Biochemist: The target is pseudoazurin, with this sequence: MIIRSLTALLLLTGPVWAEVHEVKMLNSNDTGNMVYEPDFLTVAPGDTIKFIPTDPSHNAESIKEMTPEGAEPIKGKINQELEVTLTEEGIYGIKCTPHYAMGMVMLIEVGEGHEITLPEKMPRGVQNRFDDILERAGREAS

The starting minibinder is: EEEEFSEDDKDDIMVFFFENYPDLADKFVEKFGEDIGDYDEFLEALYKYLKNDEELYKLIYEAFQ

Backbone model:
Amino acid sequence: MIIRSLTALLLLTGPVWAEVHEVKMLNSNDTGNMVYEPDFLTVAPGDTIKFIPTDPSHNAESIKEMTPEGAEPIKGKINQELEVTLTEEGIYGIKCTPHYAMGMVMLIEVGEGHEITLPEKMPRGVQNRFDDILERAGREAS
Amino acid sequence: EEEEFSEDDKDDIMVFFFENYPDLADKFVEKFGEDIGDYDEFLEALYKYLKNDEELYKLIYEAFQ
């Protein structure tokens, strides 16, 4: 007695292509002022993020405390398009350098199911924006 | 005697400046252009900039009292 069904694992093995995800840097949208659009992304390892200077005076820079171990720091220049390819899995926090205190931040999850931990100290506007980003994404910080 | 902001107020000062003086804030950001440093360096530069404009500095200081 005891017959185990052999379940065939159906692998959908099409060509795997790295994707480019565009992120606009904006003075405003429906979620607020000084924003990335989108402001939360889940991407695959090896995908590229393309930051587009849609409005002037913005950049993209790593939040140091929210950078996976082994990942290269991101440091874009003001008013310039920036492409970054993300290979290390984890949570990447991104800020606009001049607008950080106003809450101009976003989150990028590379790979699925990562725990999101926010820095212990951050400007009040950043706390408020991360809370809003996570709520809209249906995610929680730990 | 020089009026001083607390270190705890510096982020809030930046928010106040950008919200109430947007054209001036945009010009300040353009001044750094491609050479903008990290946030701490930018914050320190703004604080020094504000201190050199006595009339603006006093207005902002009084708003935070």
């Amino acid at each position: 007695m005891i017959i185990r069904s052999l379940t065939a694992l159906l692998l959908l093995t099409g060509p795997v292509w790295a994707e480019v995800h565009e992120v606009k840097m904006l003075n405003s949208n429906d979620t607020g002022n000084m924003v990335y659009e989108p402001d939360f992304l889940t991407v695959a390892p090896g995908d590229t993020i393309k930051f587009i200077p849609t409005d002037p005076s913005h950049n993209a820079e790593s939040i140091k405390e929210m950078t996976p171990e082994g990942a290269e720091p991101i440091k874009g220049k003001i008013n310039q398009e920036l492409e970054v390819t993300l290979t290390e899995e984890g949570i990447y926090g991104i800020k606009c350098t001049p607008h950080y205190a106003m809450g101009m931040v976003m989150l990028i999850e590379v790979g699925e199911g990562h725990e999101i931990t926010l820095p212990e100290k951050m400007p009040r506007g950043v706390q408020n924006r991360f809370d809003d980003i996570l709520e809209r994404a249906g995610r929680e910080a730990s | 005697e020089e009026e001083e902001f607390s270190e705890d107020d510096k982020d809030d000062i930046m928010v106040f400046f950008f919200e109430n003086y947007p054209d001036l804030a945009d010009k300040f950001v353009e001044k750094f252009g491609e050479d903008i440093g990290d946030y701490d360096e930018f914050l320190e530069a703004l604080y020094k900039y504000l201190k050199n404009d006595e009339e603006l500095y006093k207005l902002i200081y009084e708003a935070f009292q």

Structural biologist: Every structure and outcome here is a computed prediction, not a measurement.

Biochemist: The first candidate mutates the binder with Asp11Asn, Gly33Val and Glu34Trp. What happens?

Structural biologist: Asp11 rests against target Pro123, and Gly33 grazes target Ile78. Glu34 forms a salt bridge with target Lys77 and a hydrogen bond to Gln80. The candidate ranks far worse than the starting design. It has no reliable placement, so I can only suggest that lost charges or added bulk are responsible.

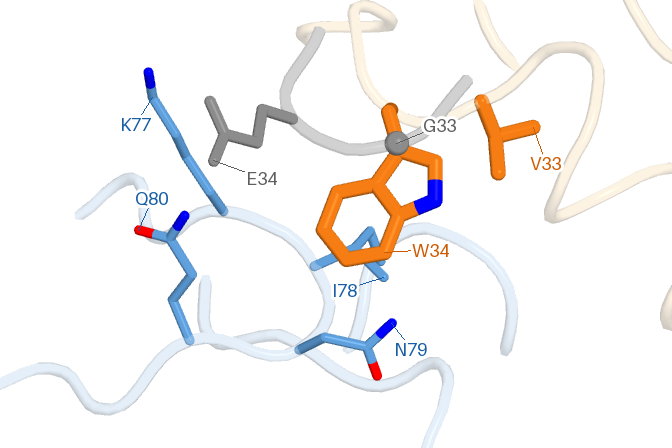
Glu34Trp and Gly33Val are overlaid on the earlier pose, with old side chains gray, new ones orange, and target Lys77, Ile78, Asn79 and Gln80 blue. The close-ups each come from a single predicted structure, whose polar contacts are dashed; the text counts only contacts that most of the models share.

Biochemist: What about Phe18Leu, Asp26Ser and Gly37Ser?

Structural biologist: Phe18, in the first helix, lies against target His99 and Met102. Asp26 brushes target Ser57, while Gly37 skims the target's Glu61, Lys75 and Thr97. The calculation strongly disfavors this set and gives no trustworthy pose. Losing the broad aromatic face is a plausible cause, but that mutation isn't isolated.

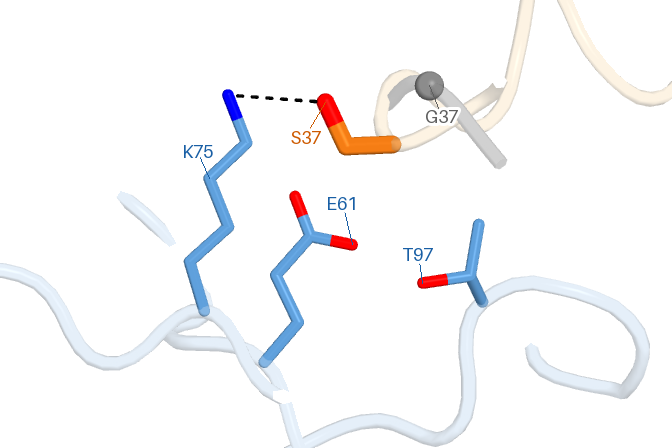
Gly37Ser is shown with target Glu61, Lys75 and Thr97.

Biochemist: How do Met14Val, Leu24Thr and Ile36Ala fare?

Structural biologist: Met14 contacts target Ala101, Leu24 has no consistent partner, and the loop residue Ile36 sits against target Ile78, Thr97 and Pro98. This candidate ranks better and becomes the incumbent, the design that subsequent mutations build on and are compared with. Val14 still meets Ala101, and Ala36 now touches target Lys77, while binder Glu34 loses its packing on Lys77 and its hydrogen bond to Gln80. Smaller side chains may fit more comfortably, though the contacts don't clearly explain the gain.

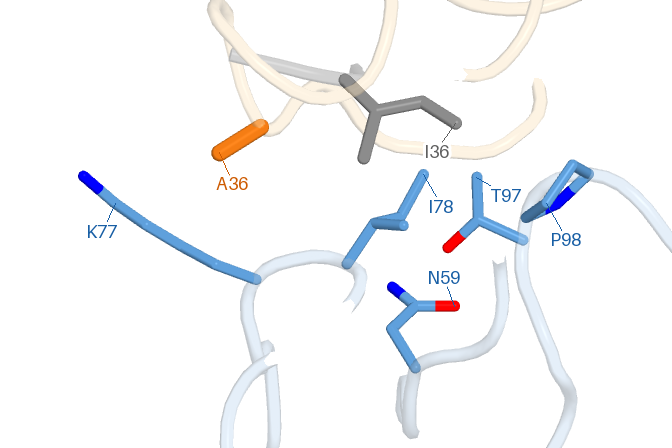
Ile36Ala appears with target Lys77, Ile78, Thr97 and Pro98.

Biochemist: And Val15Leu with Phe42Tyr?

Structural biologist: Val15 touches target Ala101 and Met102, and Phe42, in the third helix, covers target Pro98. Predicted affinity is much lower. Leu15 keeps only Met102, while Tyr42 reaches target Thr97 as well as Pro98. Binder Gly37 gains a backbone hydrogen bond to target Lys75, but Phe18 loses the Pro98 contact it has in the incumbent. Perhaps this close-fitting patch has little room for larger side chains.

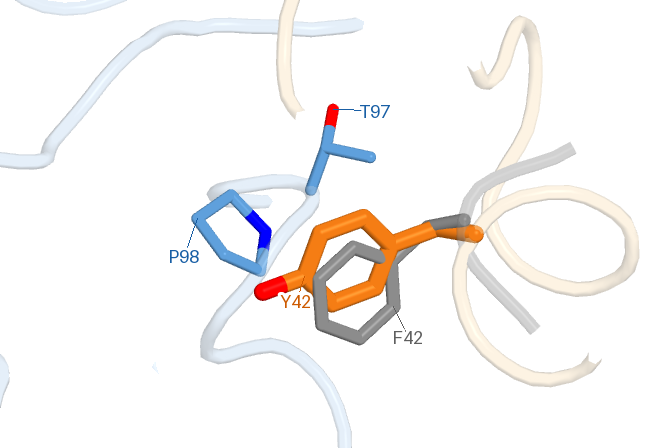
Phe42Tyr is drawn beside target Thr97 and Pro98.

Biochemist: What do Asp12Pro and Phe18Leu do together?

Structural biologist: Asp12 forms a salt bridge with target Arg124, and Phe18 spans target Pro98, His99 and Met102. The modelled interaction gets much weaker, and the binder shifts. Pro12 has no steady partner and Leu18 meets target Ala101, which binder Val14 and Val15 leave. Val15 replaces Asp11 at target Pro123, binder Glu19 hydrogen-bonds to the Arg124 backbone, and binder Pro22 reaches Met102. Proline removes the charge and can distort a helix, while leucine lacks the ring, so either could contribute.

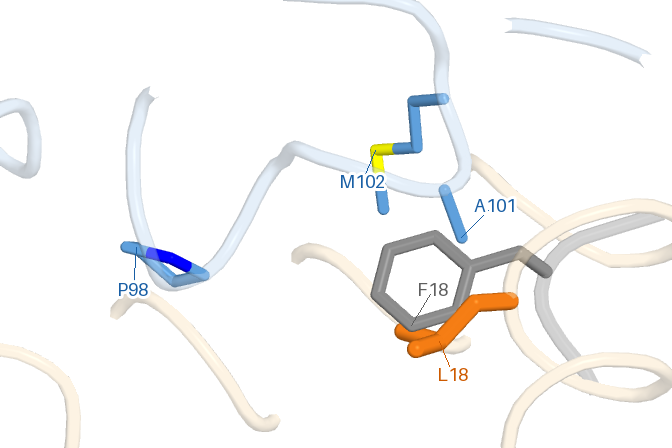
Phe18Leu is shown near target Pro98, Ala101 and Met102, with the old binder overlaid on the new pose.

Biochemist: Next come Asp11Ala, Asp38Asn and Glu41Asp.

Structural biologist: Asp11 contacts target Pro123, the loop's Asp38 lies near the similarly charged target Glu61, and Glu41 just reaches target Lys75. These mutations are expected to hurt badly, and no dependable pose emerges. Neutralizing Asp38 should ease repulsion, so any such benefit is apparently outweighed, possibly by losing Asp11.

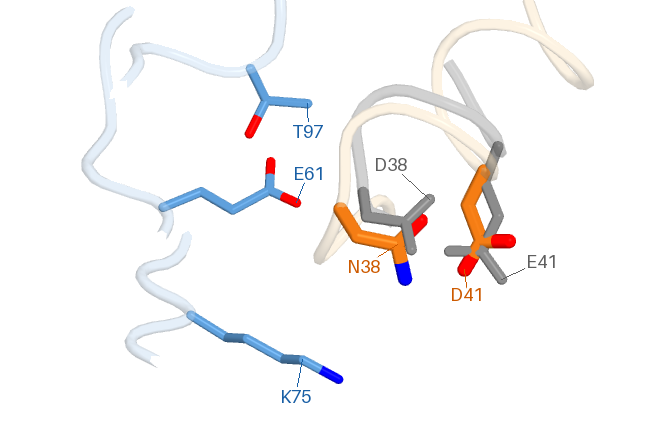
Asp38Asn and Glu41Asp appear with target Glu61, Lys75 and Thr97.

Biochemist: What about Asp11Ile, Gly37Lys and Asp38Lys?

Structural biologist: The two aspartates again sit by target Pro123 and Glu61, and Gly37 lightly touches target Lys75 and Thr97. The candidate ranks far worse, with its placement uncertain. A lysine might complement Glu61, but Lys75 is also nearby and could repel it. Replacing Asp11 is another possible cost.

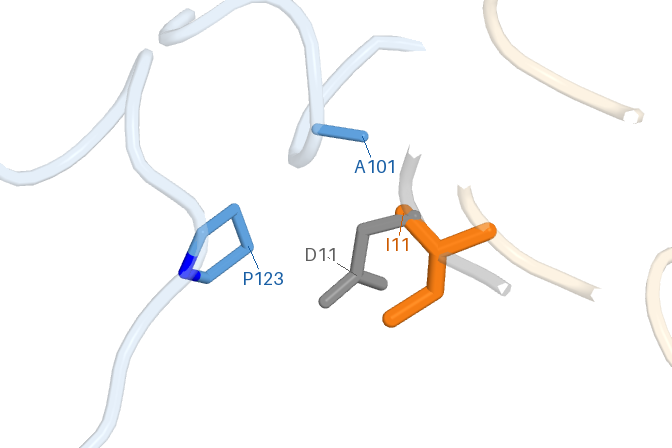
Asp11Ile is overlaid on the earlier pose beside target Ala101 and Pro123.

Biochemist: How does the calculation treat Val29Ile, Tyr39Ile and Glu41Met?

Structural biologist: Val29, in the second helix, nestles among target Ser57, Ile78 and Pro98. Tyr39 leans on target Tyr100, and Glu41 grazes target Lys75. The set is heavily disfavored and can't be placed reliably. Isoleucine could crowd the valine's niche, and at position 39 it offers no aromatic face to Tyr100.

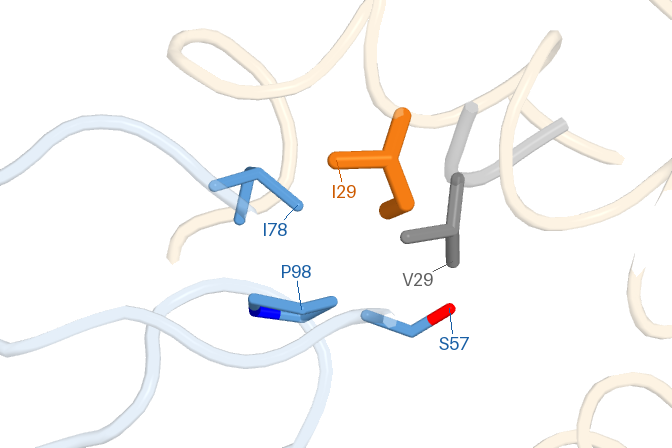
Val29Ile is shown among target Ser57, Ile78 and Pro98.

Biochemist: And Phe16Tyr, Glu34Asn and Gly37Asp?

Structural biologist: In the incumbent, neither Phe16 nor Glu34 holds a steady target contact, and Gly37 only brushes target Lys75 and Thr97. Predicted affinity is higher, so all three carry forward. Asn34 lies against target Lys77 and Ile78 and hydrogen-bonds to the Ile78 backbone. Binder Glu30 gains hydrogen bonds to target Ser57 and Asn79. Asp37 skims target Glu61 and Lys75, while Tyr16 stays uninvolved. The added hydrogen bonds probably help: asparagine's short amide can both donate and accept them, which suits exposed backbone.

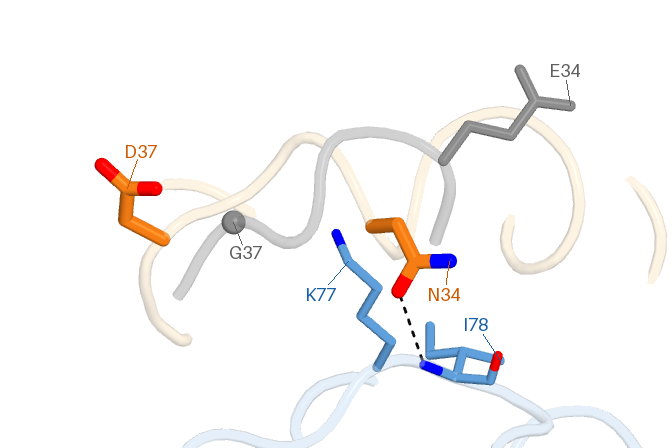
Glu34Asn and Gly37Asp appear with target Lys77 and Ile78, with the old binder overlaid on the new pose.

Biochemist: What follows from Asp11Leu, Asp12Arg and Phe18Gly?

Structural biologist: Asp11 meets target Pro123, Asp12 pairs with target Arg124, and Phe18 covers target Pro98, His99 and Met102. The modelled interaction becomes far weaker, without a credible pose. Arginine would face another positive charge, and glycine removes the ring while tending to destabilize helices, so several things may fail at once.

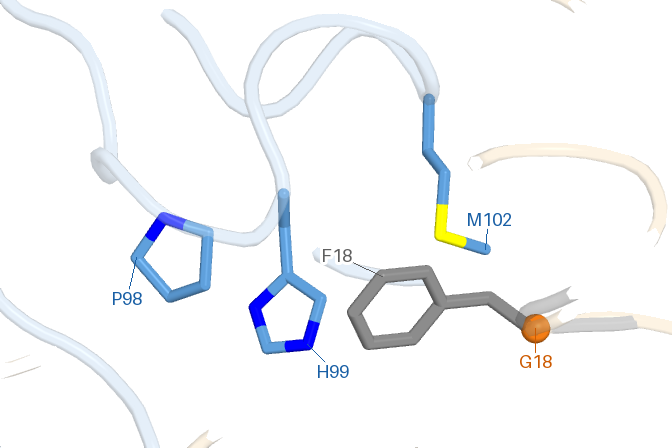
Phe18Gly is overlaid on the earlier pose with target Pro98, His99 and Met102.

Biochemist: What about Glu2Leu and Ala45Ile?

Structural biologist: Glu2 is near the binder's amino terminus and Ala45 is in its third helix, neither in regular contact with the target. The pair is expected to help and joins the incumbent. The new residues don't engage the target either, so contacts don't explain this. An effect on the binder's own fold or charge is conceivable.

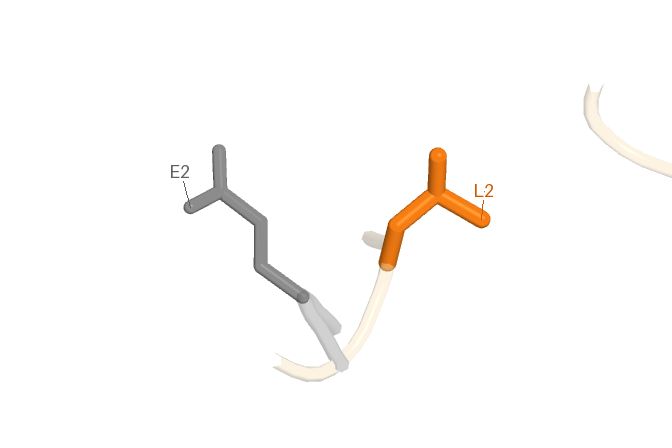
Glu2Leu is shown with no target residue close enough to draw.

Biochemist: How do Asp26Ala, Gly33Lys and Phe42Met compare?

Structural biologist: Asp26 and Gly33 make glancing contacts with target Ser57 and Ile78, respectively, and Phe42 rests on target Pro98. This candidate ranks worse. Ala26 has no stable partner, Met42 retains Pro98, and Lys33 settles against Ile78. Meanwhile, binder Asn34 loses its hydrogen bond and its contacts with target Lys77 and Ile78, suggesting that the long lysine displaces its neighbor.

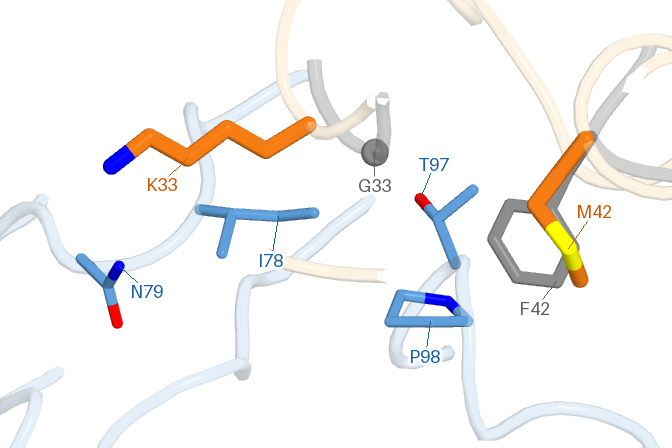
Phe42Met and Gly33Lys are drawn with target Ile78, Asn79, Thr97 and Pro98.

Biochemist: Next are Asp11Pro, Asn34Thr and Asp37Gln.

Structural biologist: Asp11 touches target Pro123, and Asn34 contacts target Lys77 and bonds to the Ile78 backbone. Asp37 now makes a backbone hydrogen bond to target Lys75. Predicted affinity is far lower, and the pose is unresolved. Proline may disturb the first helix, threonine may not reproduce the amide's hydrogen bond, and glutamine removes a negative charge near Lys75.

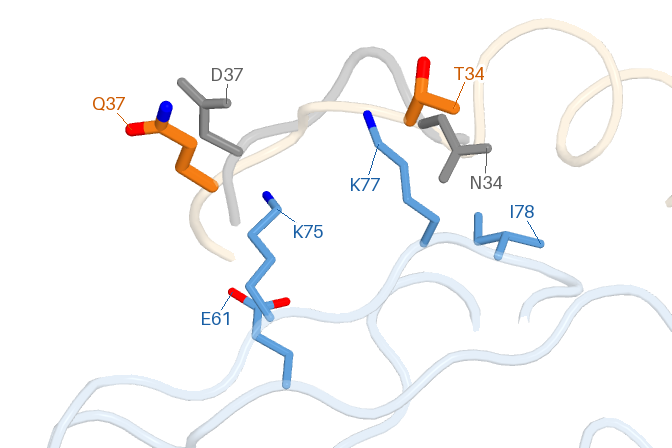
Asn34Thr and Asp37Gln are overlaid on the earlier pose with target Glu61, Lys75, Lys77 and Ile78.

Biochemist: What happens with Val29Asn, Gly33Val and Tyr39Phe?

Structural biologist: Val29 sits among target Ser57, Ile78 and Pro98, Gly33 grazes Ile78, and Tyr39 contacts target Tyr100 and Ala101. The calculation strongly disfavors the candidate, which binds in a different modelled pose. Asn29 hydrogen-bonds to the backbone of target Thr97, Val33 meets Tyr100, and Phe39 moves to target Met102. A polar residue in the valine's niche, or bulk at position 33, may make the earlier arrangement unfavorable.

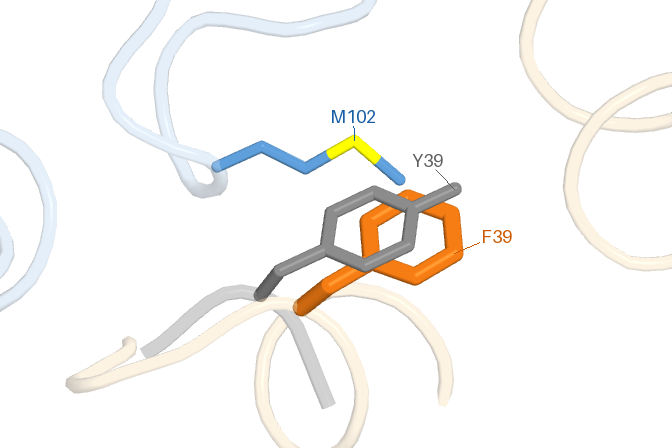
Tyr39Phe appears beside target Met102, with the old binder overlaid on the new pose.

Biochemist: And Phe18Tyr, Val29Arg and Tyr39Ser?

Structural biologist: Together, the original residues cover the target's stretch from Pro98 to Met102, with Val29 also reaching target Ser57 and Ile78. The candidate ranks much worse and has no convincing placement. Arginine is probably too long and polar for that niche, serine gives up an aromatic surface, and tyrosine's hydroxyl may be costly to bury.

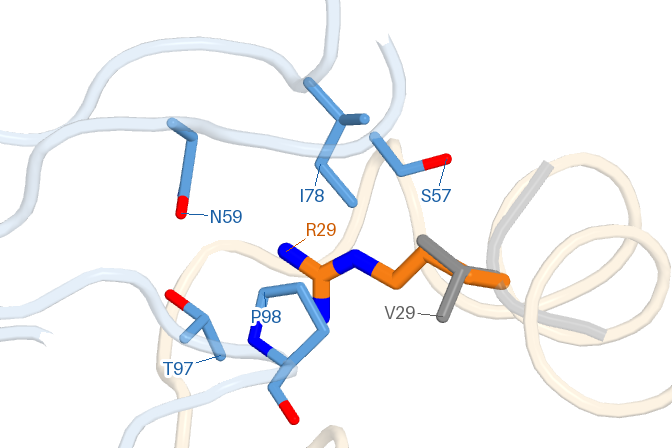
Val29Arg is overlaid on the earlier pose near target Ser57, Ile78 and Pro98.

Biochemist: What about Ile13Val, Tyr49Trp and Asp53Asn?

Structural biologist: These lie in the first helix, the third helix and a loop, all without lasting target contacts. The modelled interaction gets stronger, making this the incumbent. The replacements have no steady target partners either, leaving the gain unexplained by their contacts.

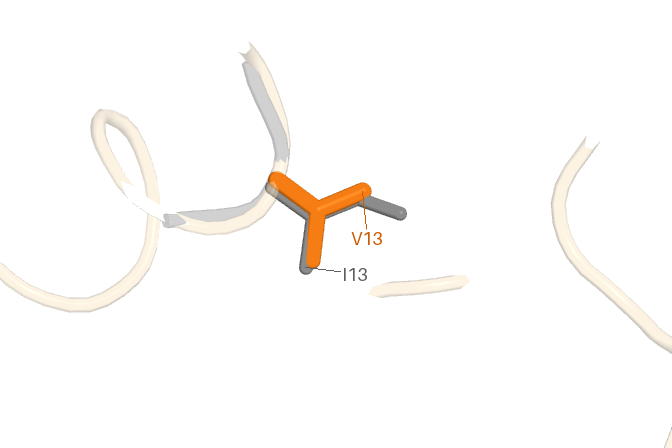
Ile13Val is shown without any target residue in drawing range.

Biochemist: How do Glu1Gln and Asn52Lys fare?

Structural biologist: Neither the terminal Glu1 nor Asn52, in the third helix, consistently touches the target. Predicted affinity is essentially unchanged, and the incumbent stays. The new residues also lack target partners, so their charge changes probably matter little to the interface.

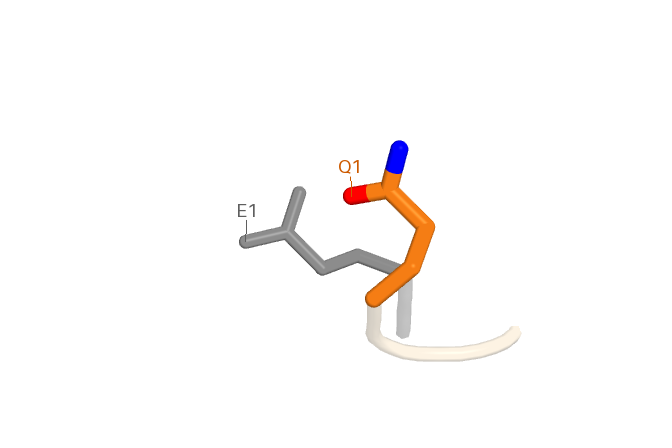
Glu1Gln is shown with no target residue near enough to include.

Biochemist: Which design is best overall?

Structural biologist: The one carrying Glu2Leu, Ile13Val, Met14Val, Phe16Tyr, Leu24Thr, Glu34Asn, Ile36Ala, Gly37Asp, Ala45Ile, Tyr49Trp and Asp53Asn. It ranks far better than the start, and its interface is predicted with confidence. Its sequence is: ELEEFSEDDKDDVVVYFFENYPDTADKFVEKFGNDADDYDEFLEILYKWLKNNEELYKLIYEAFQ

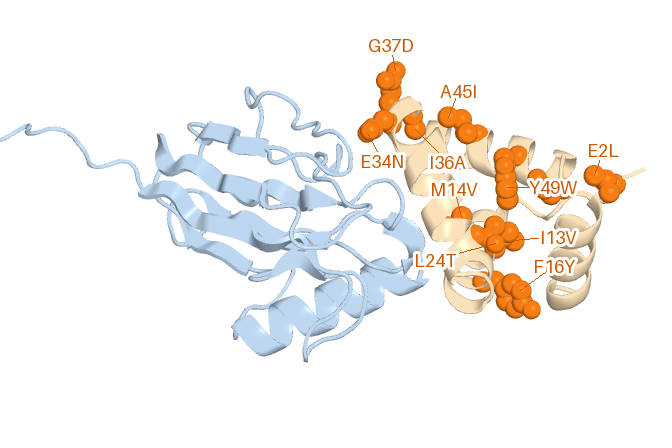
The whole final complex shows the target in pale blue and the binder in pale orange, with side chains that differ from the start as orange spheres.

Biochemist: So what does this target want from a binder?

Structural biologist: The predictions favor a snug, largely nonpolar center. Compact valines suit binder positions 14, 15 and 29: the first two meet target Ala101, Val15 also meets Met102, and Val29 fits among target Ser57, Ile78 and Pro98. Aromatic rings complete the patch, with Phe18 on target His99 and Met102, Tyr39 on target Tyr100 and Ala101, and Phe42 on Pro98.

Around that center, they favor acidic and hydrogen-bonding side chains. In the final model, binder Asp12, Asp37 and Asp38 form salt bridges with target Arg124, Lys75 and Lys64, respectively. Binder Glu30 hydrogen-bonds to target Asn79, Asn34 bonds to the target's Ile78 backbone, and Asp11 rests on target Pro123.

The predictions disfavor candidates that replace Asp11, Asp12, Val15, Val29 or those three aromatics, put proline in the first helix, add bulk at position 33, or place lysines at 37 and 38. Because the mutations always come in groups, each of these preferences is an inference from the combinations.